# Substitutions in an antibody Fv against soybean NRP-A

The target is the DCD domain of NRP-A from Glycine max: ETIGGYIFVCNNDTMAENLQRQLFGLPPRYRDSVRTITPGLPIFLYNYSTHQLHGIFEAASFGGSNIDPTAWEDKKCPGESRFPAQVQVITRKVCEPLEEDSFRPILHHYDGPKFRLELSVPEALSLLDIFAN

The starting Fv, numbered sequentially along each chain (H: marks heavy, L: light, and target residues have no prefix): VH: QVQLQESGPGLVKPSETLSLTCTVSGFSSSFGEDHWVRQAPGKGLEWLGVILLSGKTFYNTPFTSRLTISVDTSKNQFSLKLSSVTAADTAVYYCARGDFFHIKHWGQGTLVTVSS VL: EIVLTQSPDFQSVTPKEKVTITCRASQSVLSELHWYQQKPDQSPKLLIKHASTLNSGIPSRFSGSGSGTDFTLTINSLEAEDAATYYCQQDGGSLFTFGQGTKLEIK

Computed backbone of the complex, before any changes:
């Protein structure tokens, strides 16, 4: 019902653009999920090339579609983002990234061994605690 | 490496429900989008549906009334149920996992025959 | 629904020949078009992702190009082991679709 946080996903090719733009994006099929994001929500960034979770970020906007349609655009298809399910973010605190083994037990309990992007309030609080030490 | 294995009955009677399970194992088995794809004998690949990392499902249009894809979080498994089957549903059924942005890992496939 | 139409449906080819397979989408899928190889009695195998990026472990004789609606898979010097059926697949929308397939056989 009420989400406590949200994880966006990137890889080594896209991570720098996510951070430089302070805009996180997902493929079109995630539009409905991303639209549940409200300003102030804790946001985290998972890099599936490194299997590390980065944080702590905070939603600076509502989640939406094509907030910046030039972000991740195909140059042959200008104005059409490859990752249009977007949210603006701000960095709440720059933390050491978490290795998968340290955060997976939190997510494992909610979703078993399957990784979910929407976080319950208890899951988000537990991640915040791990990032704080 | 992520490994996927289909399991379930190879023979299903017409009008009944086809039920298959995919067991996911290996490195980073918790990450990915889970798909079902089938291939009728001598035919091409037909995408059936996906369950996303958000928990949302999308089904190919012809199957929206008959198909259910679900995840069993306690067993690292996901499943397919296809109701009201006919001979046209005879196919090799593949489970597959997307590496978030594309389908990357495939099970070896299991033949399901719909016959009396 | 986004329909993917491949051409040709079938091609008989000679080793070392350059082979071109096309895929046309009924509407733009940006660069979210992927190519798979399926050998007889085997599962599909990812060759090219995002129109032009070669998947890890795939020989460099394979290449992909295109964006929007028109895409091409090229095999620059066909080897006998490349006899297979090739499928394009899109995920530019919420639904995934495959092309009908292109079967390559060795003369």
């Amino acid at each position: 019902e009420t989400i406590g946080g949200y994880i966006f996903v990137c890889n080594n090719d896209t991570m720098a653009e996510n951070l430089q733009r302070q805009l996180f994006g997902l493929p079109p099929r995630y539009r409905d999920s991303v639209r549940t994001i409200t300003p102030g929500l804790p946001i985290f960034l998972y890099n599936y090339s490194t299997h590390q979770l980065h944080g702590i970020f905070e939603a600076a906007s509502f989640g939406g579609s094509n907030i910046d349609p030039t972000a991740w655009e195909d140059k042959k298809c200008p104005g059409e983002s490859r990752f249009p399910a977007q949210v603006q973010v701000i960095t709440r605190k720059v933390c050491e990234p978490l290795e998968e083994d340290s955060f997976r037990p939190i997510l494992h309990h909610y979703d078993g061994p399957k990784f979910r992007l929407e976080l319950s309030v208890p899951e988000a609080l537990s991640l915040l605690d791990i990032f704080a030490n | 490496q992520v490994q996927l294995q289909e399991s379930g009955p190879g023979l299903v009677k017409p009008s009944e429900t086809l039920s298959l399970t995919c067991t996911v194992s290996g490195f980073s088995s918790s990450f990915g989008e889970d798909h079902w794809v089938r291939q009728a004998p001598g035919k091409g690949l037909e995408w059936l549906g996906v369950i996303l990392l958000s928990g949302k499902t999308f089904y190919n249009t012809p199957f929206t009334s008959r198909l259910t894809i679900s995840v069993d979080t306690s067993k690292n498994q996901f499943s397919l149920k296809l109701s009201s089957v006919t001979a046209a549903d005879t196919a090799v059924y593949y489970c597959a996992r997307g590496d978030f942005f594309h389908i990357k890992h495939w099970g070896q496939g299991t033949l399901v025959t719909v016959s009396s | 629904e986004i329909v993917l139409t491949q051409s040709p449906d079938f091609q008989s080819v000679t080793p070392k020949e350059k082979v071109t397979i096309t895929c046309r989408a009924s509407q733009s899928v940006l660069s979210e078009l992927h190519w798979y190889q399926q050998k007889p009695d085997q599962s599909p195998k990812l060759l090219i992702k995002h129109a032009s990026t070669l998947n890890s472990g795939i020989p460099s004789r394979f290449s992909g190009s295109g964006s929007g609606t028109d895409f091409t898979l090229t095999i620059n010097s066909l080897e006998a082991e490349d006899a297979a059926t090739y499928y394009c697949q899109q995920d530019g929308g919420s639904l995934f679709t495959f092309g009908q397939g292109t079967k390559l056989e060795i003369k």

The structures and binding effects described here, however plausible, are computed rather than measured.

## H:F31->V, H:L52->D, L:L30->N

H:F31 rests against V9, Y46, Y48 and F115, H:L52 against R29 and Y30, and L:L30 against C77, E80 and R82. Can smaller or more polar residues stand in?

Result: Predicted binding is essentially unchanged, and the start remains the reference. Valine loses V9, aspartate keeps Y30, and asparagine hydrogen-bonds to the E80 backbone. Enough packing apparently survives.

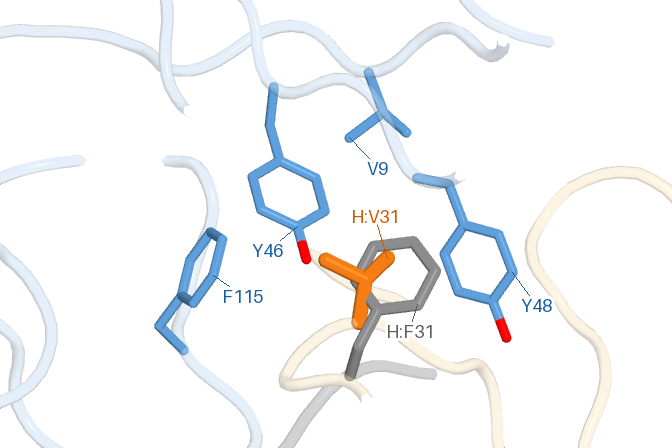
H:F31->V with V9, Y46, Y48 and F115 (old side chain gray, new orange, target blue). These views use one predicted model apiece and draw its polar contacts as dashes; a bond that most other predictions lack is treated as absent in the text.

## H:S28->I

H:S28 hydrogen-bonds to the target's H51. What does a hydrophobic replacement do?

Result: The mutant probably ranks worse and is dropped. Its backbone bonds to R104, which may not repay the lost bond to H51.

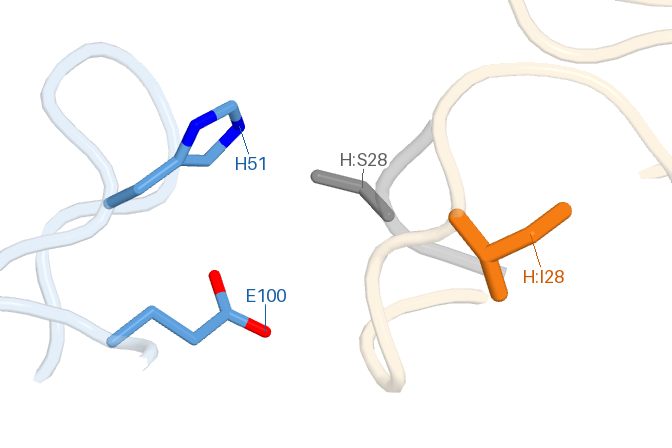
H:S28->I with target H51 and E100.

## H:F31->W, L:S31->R, L:E32->D

H:F31 lies among aromatic rings, L:S31 bonds to D74, and L:E32 pairs with R82. How do two larger residues and a shorter acid fare?

Result: They underperform in silico and are discarded. The Fv docks differently, with tryptophan only grazing Y48, arginine pairing with D32 and aspartate with R29. The larger ring may not fit the original site.

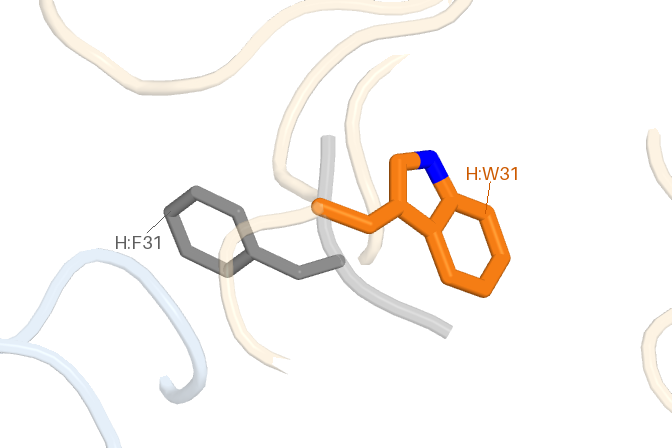
H:F31->W, with the old binder overlaid on the new pose.

## H:S30->L

H:S30 touches K114 and hydrogen-bonds to E100 and the backbones of P113 and F115. Does leucine suit this spot?

Result: The predicted effect is probably negative, so the reference stands. Leucine meets L107 and Y110 in a shifted pose. That shift may be the cost, since H:F31 loses V9 and F115, and H:D34 its salt bridge to K114.

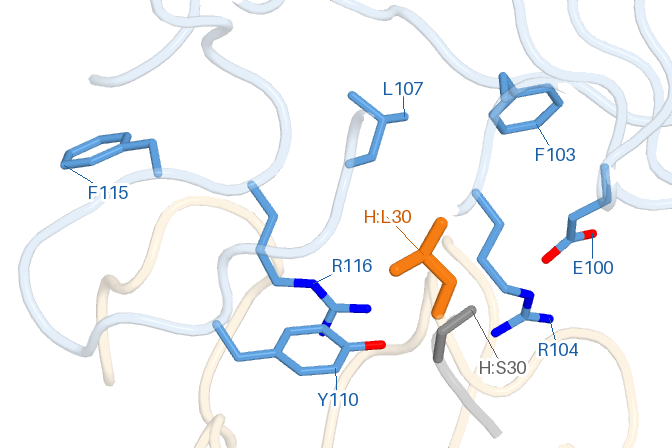
H:S30->L with E100, L107, Y110 and F115.

## L:L30->K

L:L30 lies against C77, E80 and R82. Does a positive charge matter here?

Result: The mutant ranks about the same and is not kept. Lysine still touches C77 and E80, suggesting that its long carbon chain can do leucine's job.

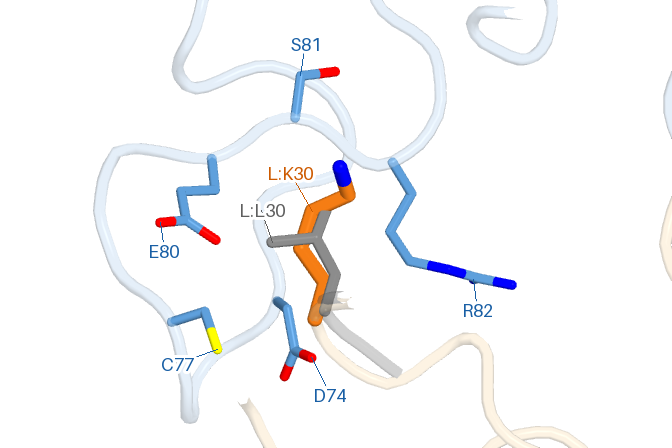
L:L30->K with C77, E80 and R82.

## H:F31->Q, H:G55->F, L:L30->Y

H:F31 occupies the aromatic patch, H:G55 just reaches R116, and L:L30 meets the E80 loop. What if the rings are redistributed?

Result: Predicted binding is probably reduced, and nothing carries forward. Glutamine bonds to Y110 and nearby backbone, phenylalanine meets K114 and R116, and tyrosine bonds to E80. These gains may not offset the lost packing on V9, Y46 and Y48.

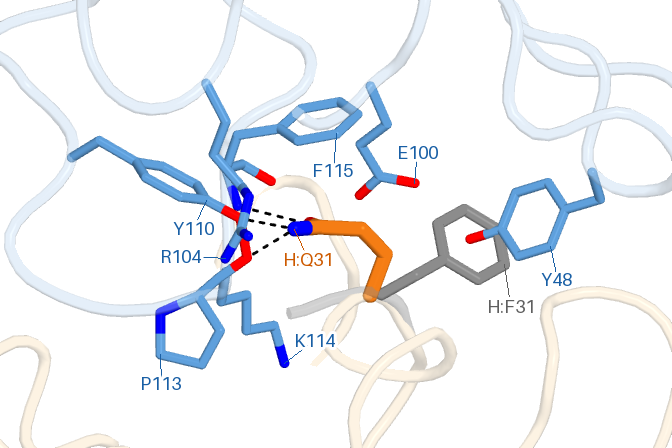
H:F31->Q with Y48, Y110, P113 and F115.

## H:E33->W, H:F101->I, L:S28->F

H:E33 pairs with R29 and bonds to Y30, H:F101 contacts Y48 and F83, and L:S28 skims C77 and E80. How do hydrophobic replacements perform?

Result: The mutant ranks far worse and is dropped. No reliable pose emerges, so contacts cannot explain the outcome.

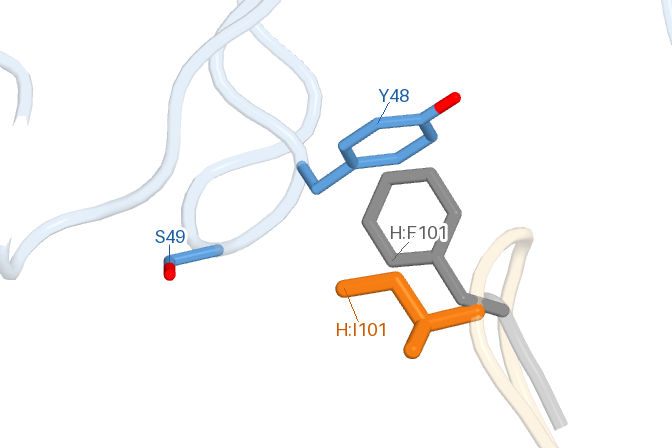
H:F101->I with Y48 and S49, the old binder overlaid on the new pose.

## H:F101->Y

H:F101 leans on Y48 and F83. Does an added hydroxyl make a difference?

Result: Predicted binding is about unchanged, and phenylalanine stays. Tyrosine keeps both partners and adds C10 and N11, so either ring seems to serve.

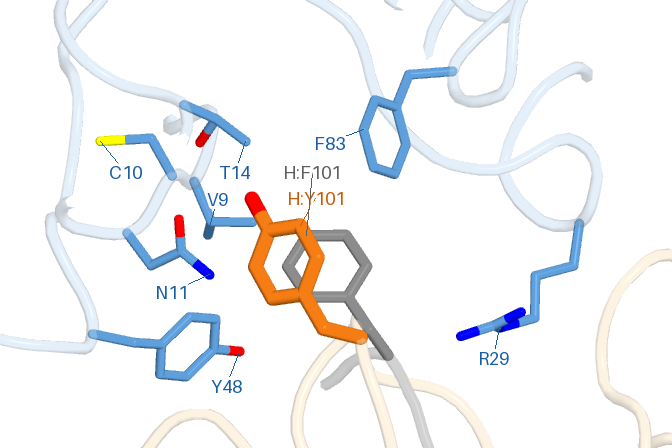
H:F101->Y with C10, N11, Y48 and F83.

## L:S94->E

L:S94 makes only glancing contact with R29. What happens with a longer, acidic side chain?

Result: This mutant ranks better and becomes the reference. Glutamate lies against R29, while H:F31 gains F103 and L117 but loses V9. An acid plausibly suits this arginine-rich stretch, although it forms no salt bridge in this model.

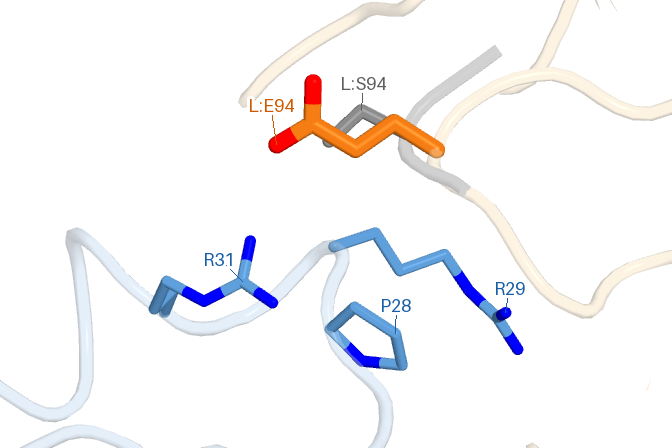
L:S94->E with P28, R29 and R31.

## H:F101->N, L:E32->W, L:G93->W

H:F101 now touches C10, N11 and F83, L:E32 pairs with R82, and L:G93 grazes R29. Can aromatic bulk move to the light chain?

Result: The predicted effect is negative, and the reference holds. In a shifted pose, L:W32 meets P27, R82 and F83, and L:W93 meets P28, but asparagine hardly reaches the target. Losing the ring or the salt bridge could be responsible.

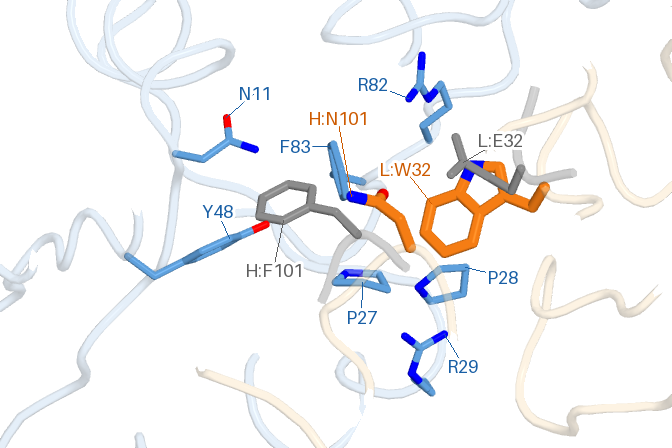
L:E32->W and H:F101->N with P27, Y48, R82 and F83.

## H:S30->L, H:S54->T, L:L30->H

H:S30 bonds to E100 and F115, H:S54 touches Y30, and L:L30 meets the E80 loop. What do these substitutions do together?

Result: The mutant is roughly level in silico and is set aside. Leucine contacts E100, F103, R104 and Y110, threonine adds backbone bonds, and histidine retains E80 and R82. Losses at H:F31 and H:D34 may cancel the gains.

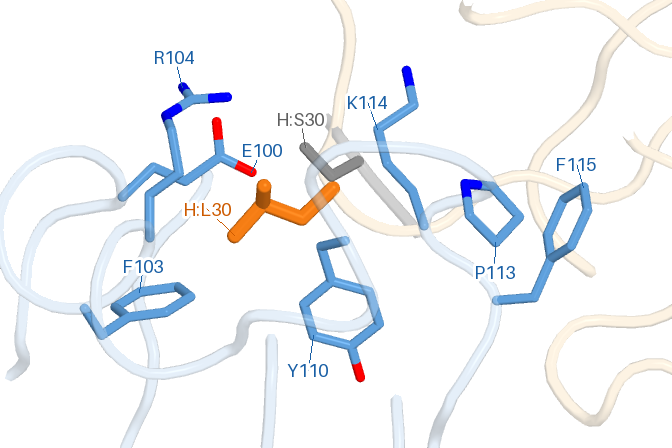
H:S30->L with E100, F103, R104 and Y110.

## H:L53->Y, H:F101->I, L:H50->V, L:F96->E

H:L53 bonds through its backbone to Y30 and L117, and H:F101 touches C10, N11 and F83. L:H50 bonds to R82, and L:F96 rests on R29. What follows when all are replaced?

Result: Predicted binding is reduced, so none is kept. The pose shifts as tyrosine reaches V9, Y48 and F115 and glutamate pairs with R29. Isoleucine retains only F83 and valine nearly loses R82, which may outweigh those additions.

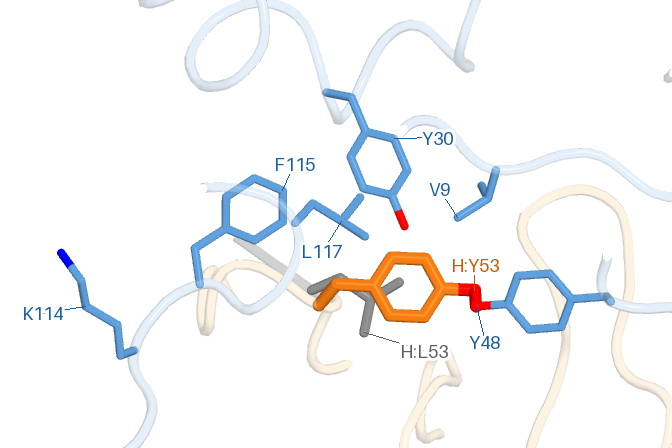
H:L53->Y with V9, Y30, Y48, F115 and L117.

## H:S30->L, H:L53->P, H:S54->T, L:E32->D

H:S30 bonds to E100 and F115, H:L53 lies against K114 and L117, H:S54 touches Y30, and L:E32 pairs with R82. How does this set, with proline in CDR-H2, compare?

Result: It outperforms the reference in silico and replaces it. Leucine nestles against E100, F103, R104 and F115, proline and threonine both contact Y30 and L117, and aspartate keeps the R82 salt bridge. Since H:S30->L alone probably ranks worse, its value seems to depend on context, perhaps on a loop stiffened by proline.

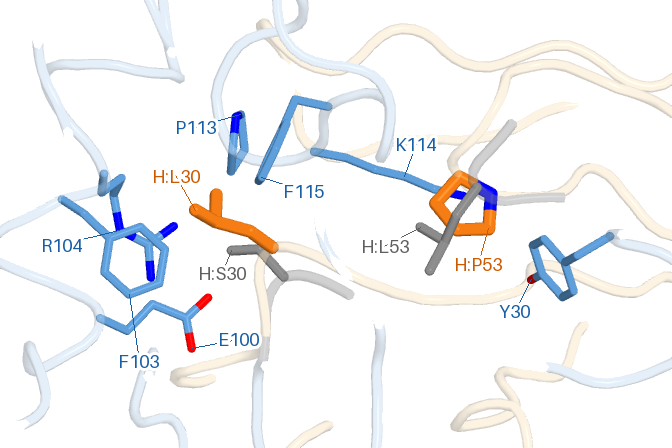
H:S30->L and H:L53->P with Y30, E100, F103, R104 and F115.

## H:L52->I

H:L52 sits against R29 and Y30. Does the position of its branch matter?

Result: The predicted effect is neutral, and leucine stays. Isoleucine touches the same residues, suggesting that either shape fits.

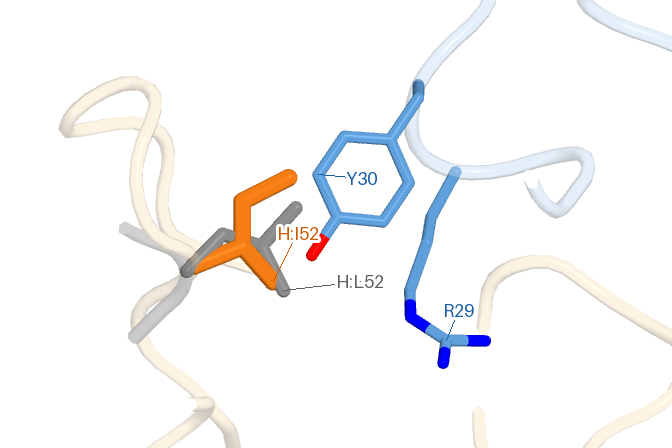
H:L52->I with R29 and Y30.

## H:L30->W, H:F31->R, L:H50->E

H:L30 lies by F103 and R104, H:F31 contacts I7, Y46, F103, F115 and L117, and L:H50 bonds to R82. What do added bulk and charge bring?

Result: The mutant ranks worse and is discarded. Tryptophan takes over much of the hydrophobic patch, while arginine, presumably ill suited to it, scarcely touches the target. Glutamate pairs with R82 but sits near the like-charged D13.

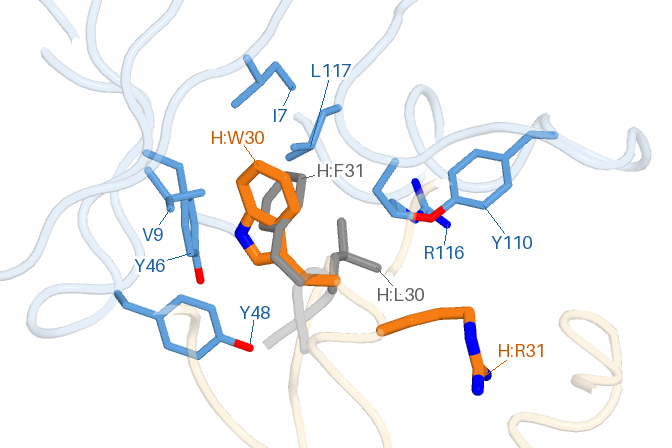
H:L30->W and H:F31->R with I7, V9, Y46, Y48 and L117.

## H:S29->E, H:D99->N, L:L30->H

H:S29 bonds to Y46 and, like H:D99, touches Y48, while L:L30 meets the E80 loop. Does rearranging charge and polarity register?

Result: Predicted binding is largely unchanged, as the mutant neither beats nor replaces the reference. Glutamate and asparagine keep Y48, the Y46 bond goes, and histidine adds D74. These sites appear tolerant.

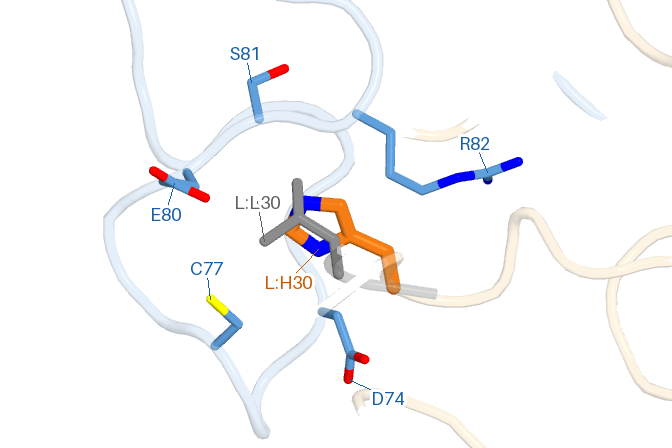
L:L30->H with D74, C77, E80 and R82.

## H:E33->Q, H:F58->Q, H:F101->I, L:G92->L

H:E33 pairs with R29, which H:F58 also touches. H:F101 contacts V9, C10, N11 and F83, and L:G92 brushes P28. Can amides and aliphatic side chains serve instead?

Result: The predicted effect is strongly negative, and the set is dropped. H:Q33 keeps the Y30 bond without the salt bridge, H:Q58 has no stable contact, isoleucine holds only F83, and leucine meets P28. A looser hold on R29 and the missing H:F101 ring are both plausible causes.

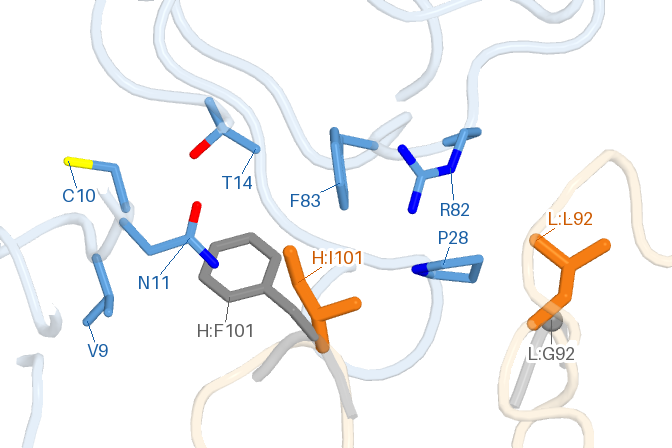
H:F101->I and L:G92->L with V9, C10, N11, P28 and F83.

## H:G32->T, H:F58->L, L:L30->H

The H:G32 backbone bonds to K114, H:F58 touches R29, and L:L30 contacts C77, E80 and R82. What does reshaping these positions do?

Result: Predicted binding is improved, making this the new reference. Threonine and leucine preserve the old contacts, and histidine loses C77, so direct contacts explain little. The benefit may be indirect, as H:F100 gains P27, H:F101 trades V9 for Y48, and H:P53 gains a backbone bond to L117.

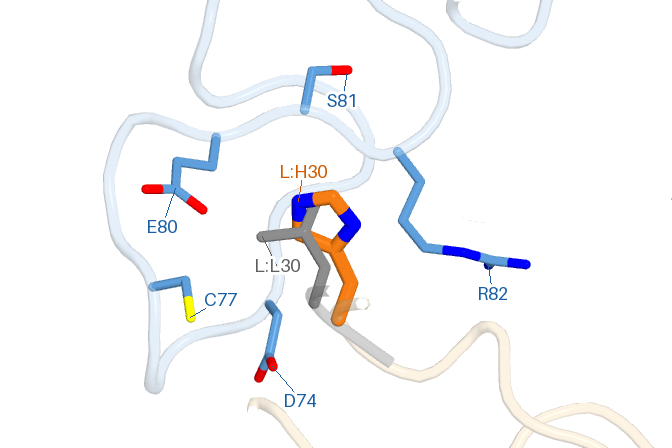
L:L30->H with C77, E80 and R82.

## What the target wants from a binder

The best design ranks far better than the start and carries H:S30->L, H:G32->T, H:L53->P, H:S54->T, H:F58->L, L:L30->H, L:E32->D and L:S94->E: VH: QVQLQESGPGLVKPSETLSLTCTVSGFSSLFTEDHWVRQAPGKGLEWLGVILPTGKTLYNTPFTSRLTISVDTSKNQFSLKLSSVTAADTAVYYCARGDFFHIKHWGQGTLVTVSS VL: EIVLTQSPDFQSVTPKEKVTITCRASQSVHSDLHWYQQKPDQSPKLLIKHASTLNSGIPSRFSGSGSGTDFTLTINSLEAEDAATYYCQQDGGELFTFGQGTKLEIK

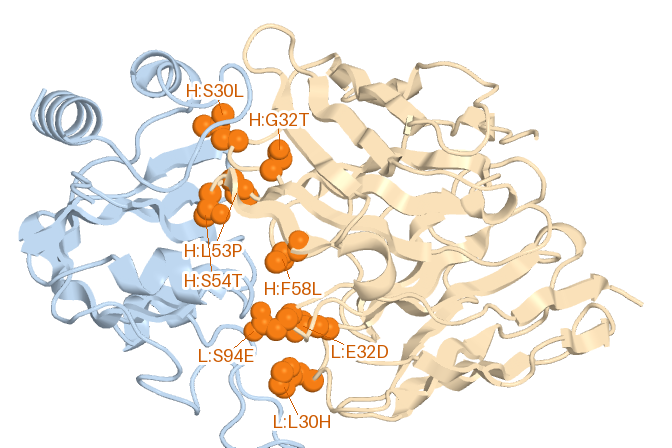
The final complex, with the target pale blue, the binder pale orange and substituted side chains as orange spheres.

The predictions favor a hydrophobic center supplied by the heavy chain. H:F31 covers I7, V9, Y46, F115 and L117, H:F100 spans V9, L26, P27 and Y30, and phenylalanine or tyrosine at H:101 meets Y48 and F83. Leucine at H:30 extends this surface toward F103, while H:P53 and H:T54 lie against Y30, though these three are favored only as part of a combination.

Around that center, the predictions favor complementary charges: H:E33 with R29, H:D34 with K114, H:K56 with D32, and an acid at L:32 with R82. L:E94, the only substitution to improve predicted binding alone, pairs with R31 in the final model. L:30 and H:52 appear more permissive.

The predictions argue against tryptophan or a long polar residue at H:31, a nonaromatic residue at H:101, and removing the acid at H:33. Each warning comes from mutants with several substitutions, so the individual costs remain uncertain.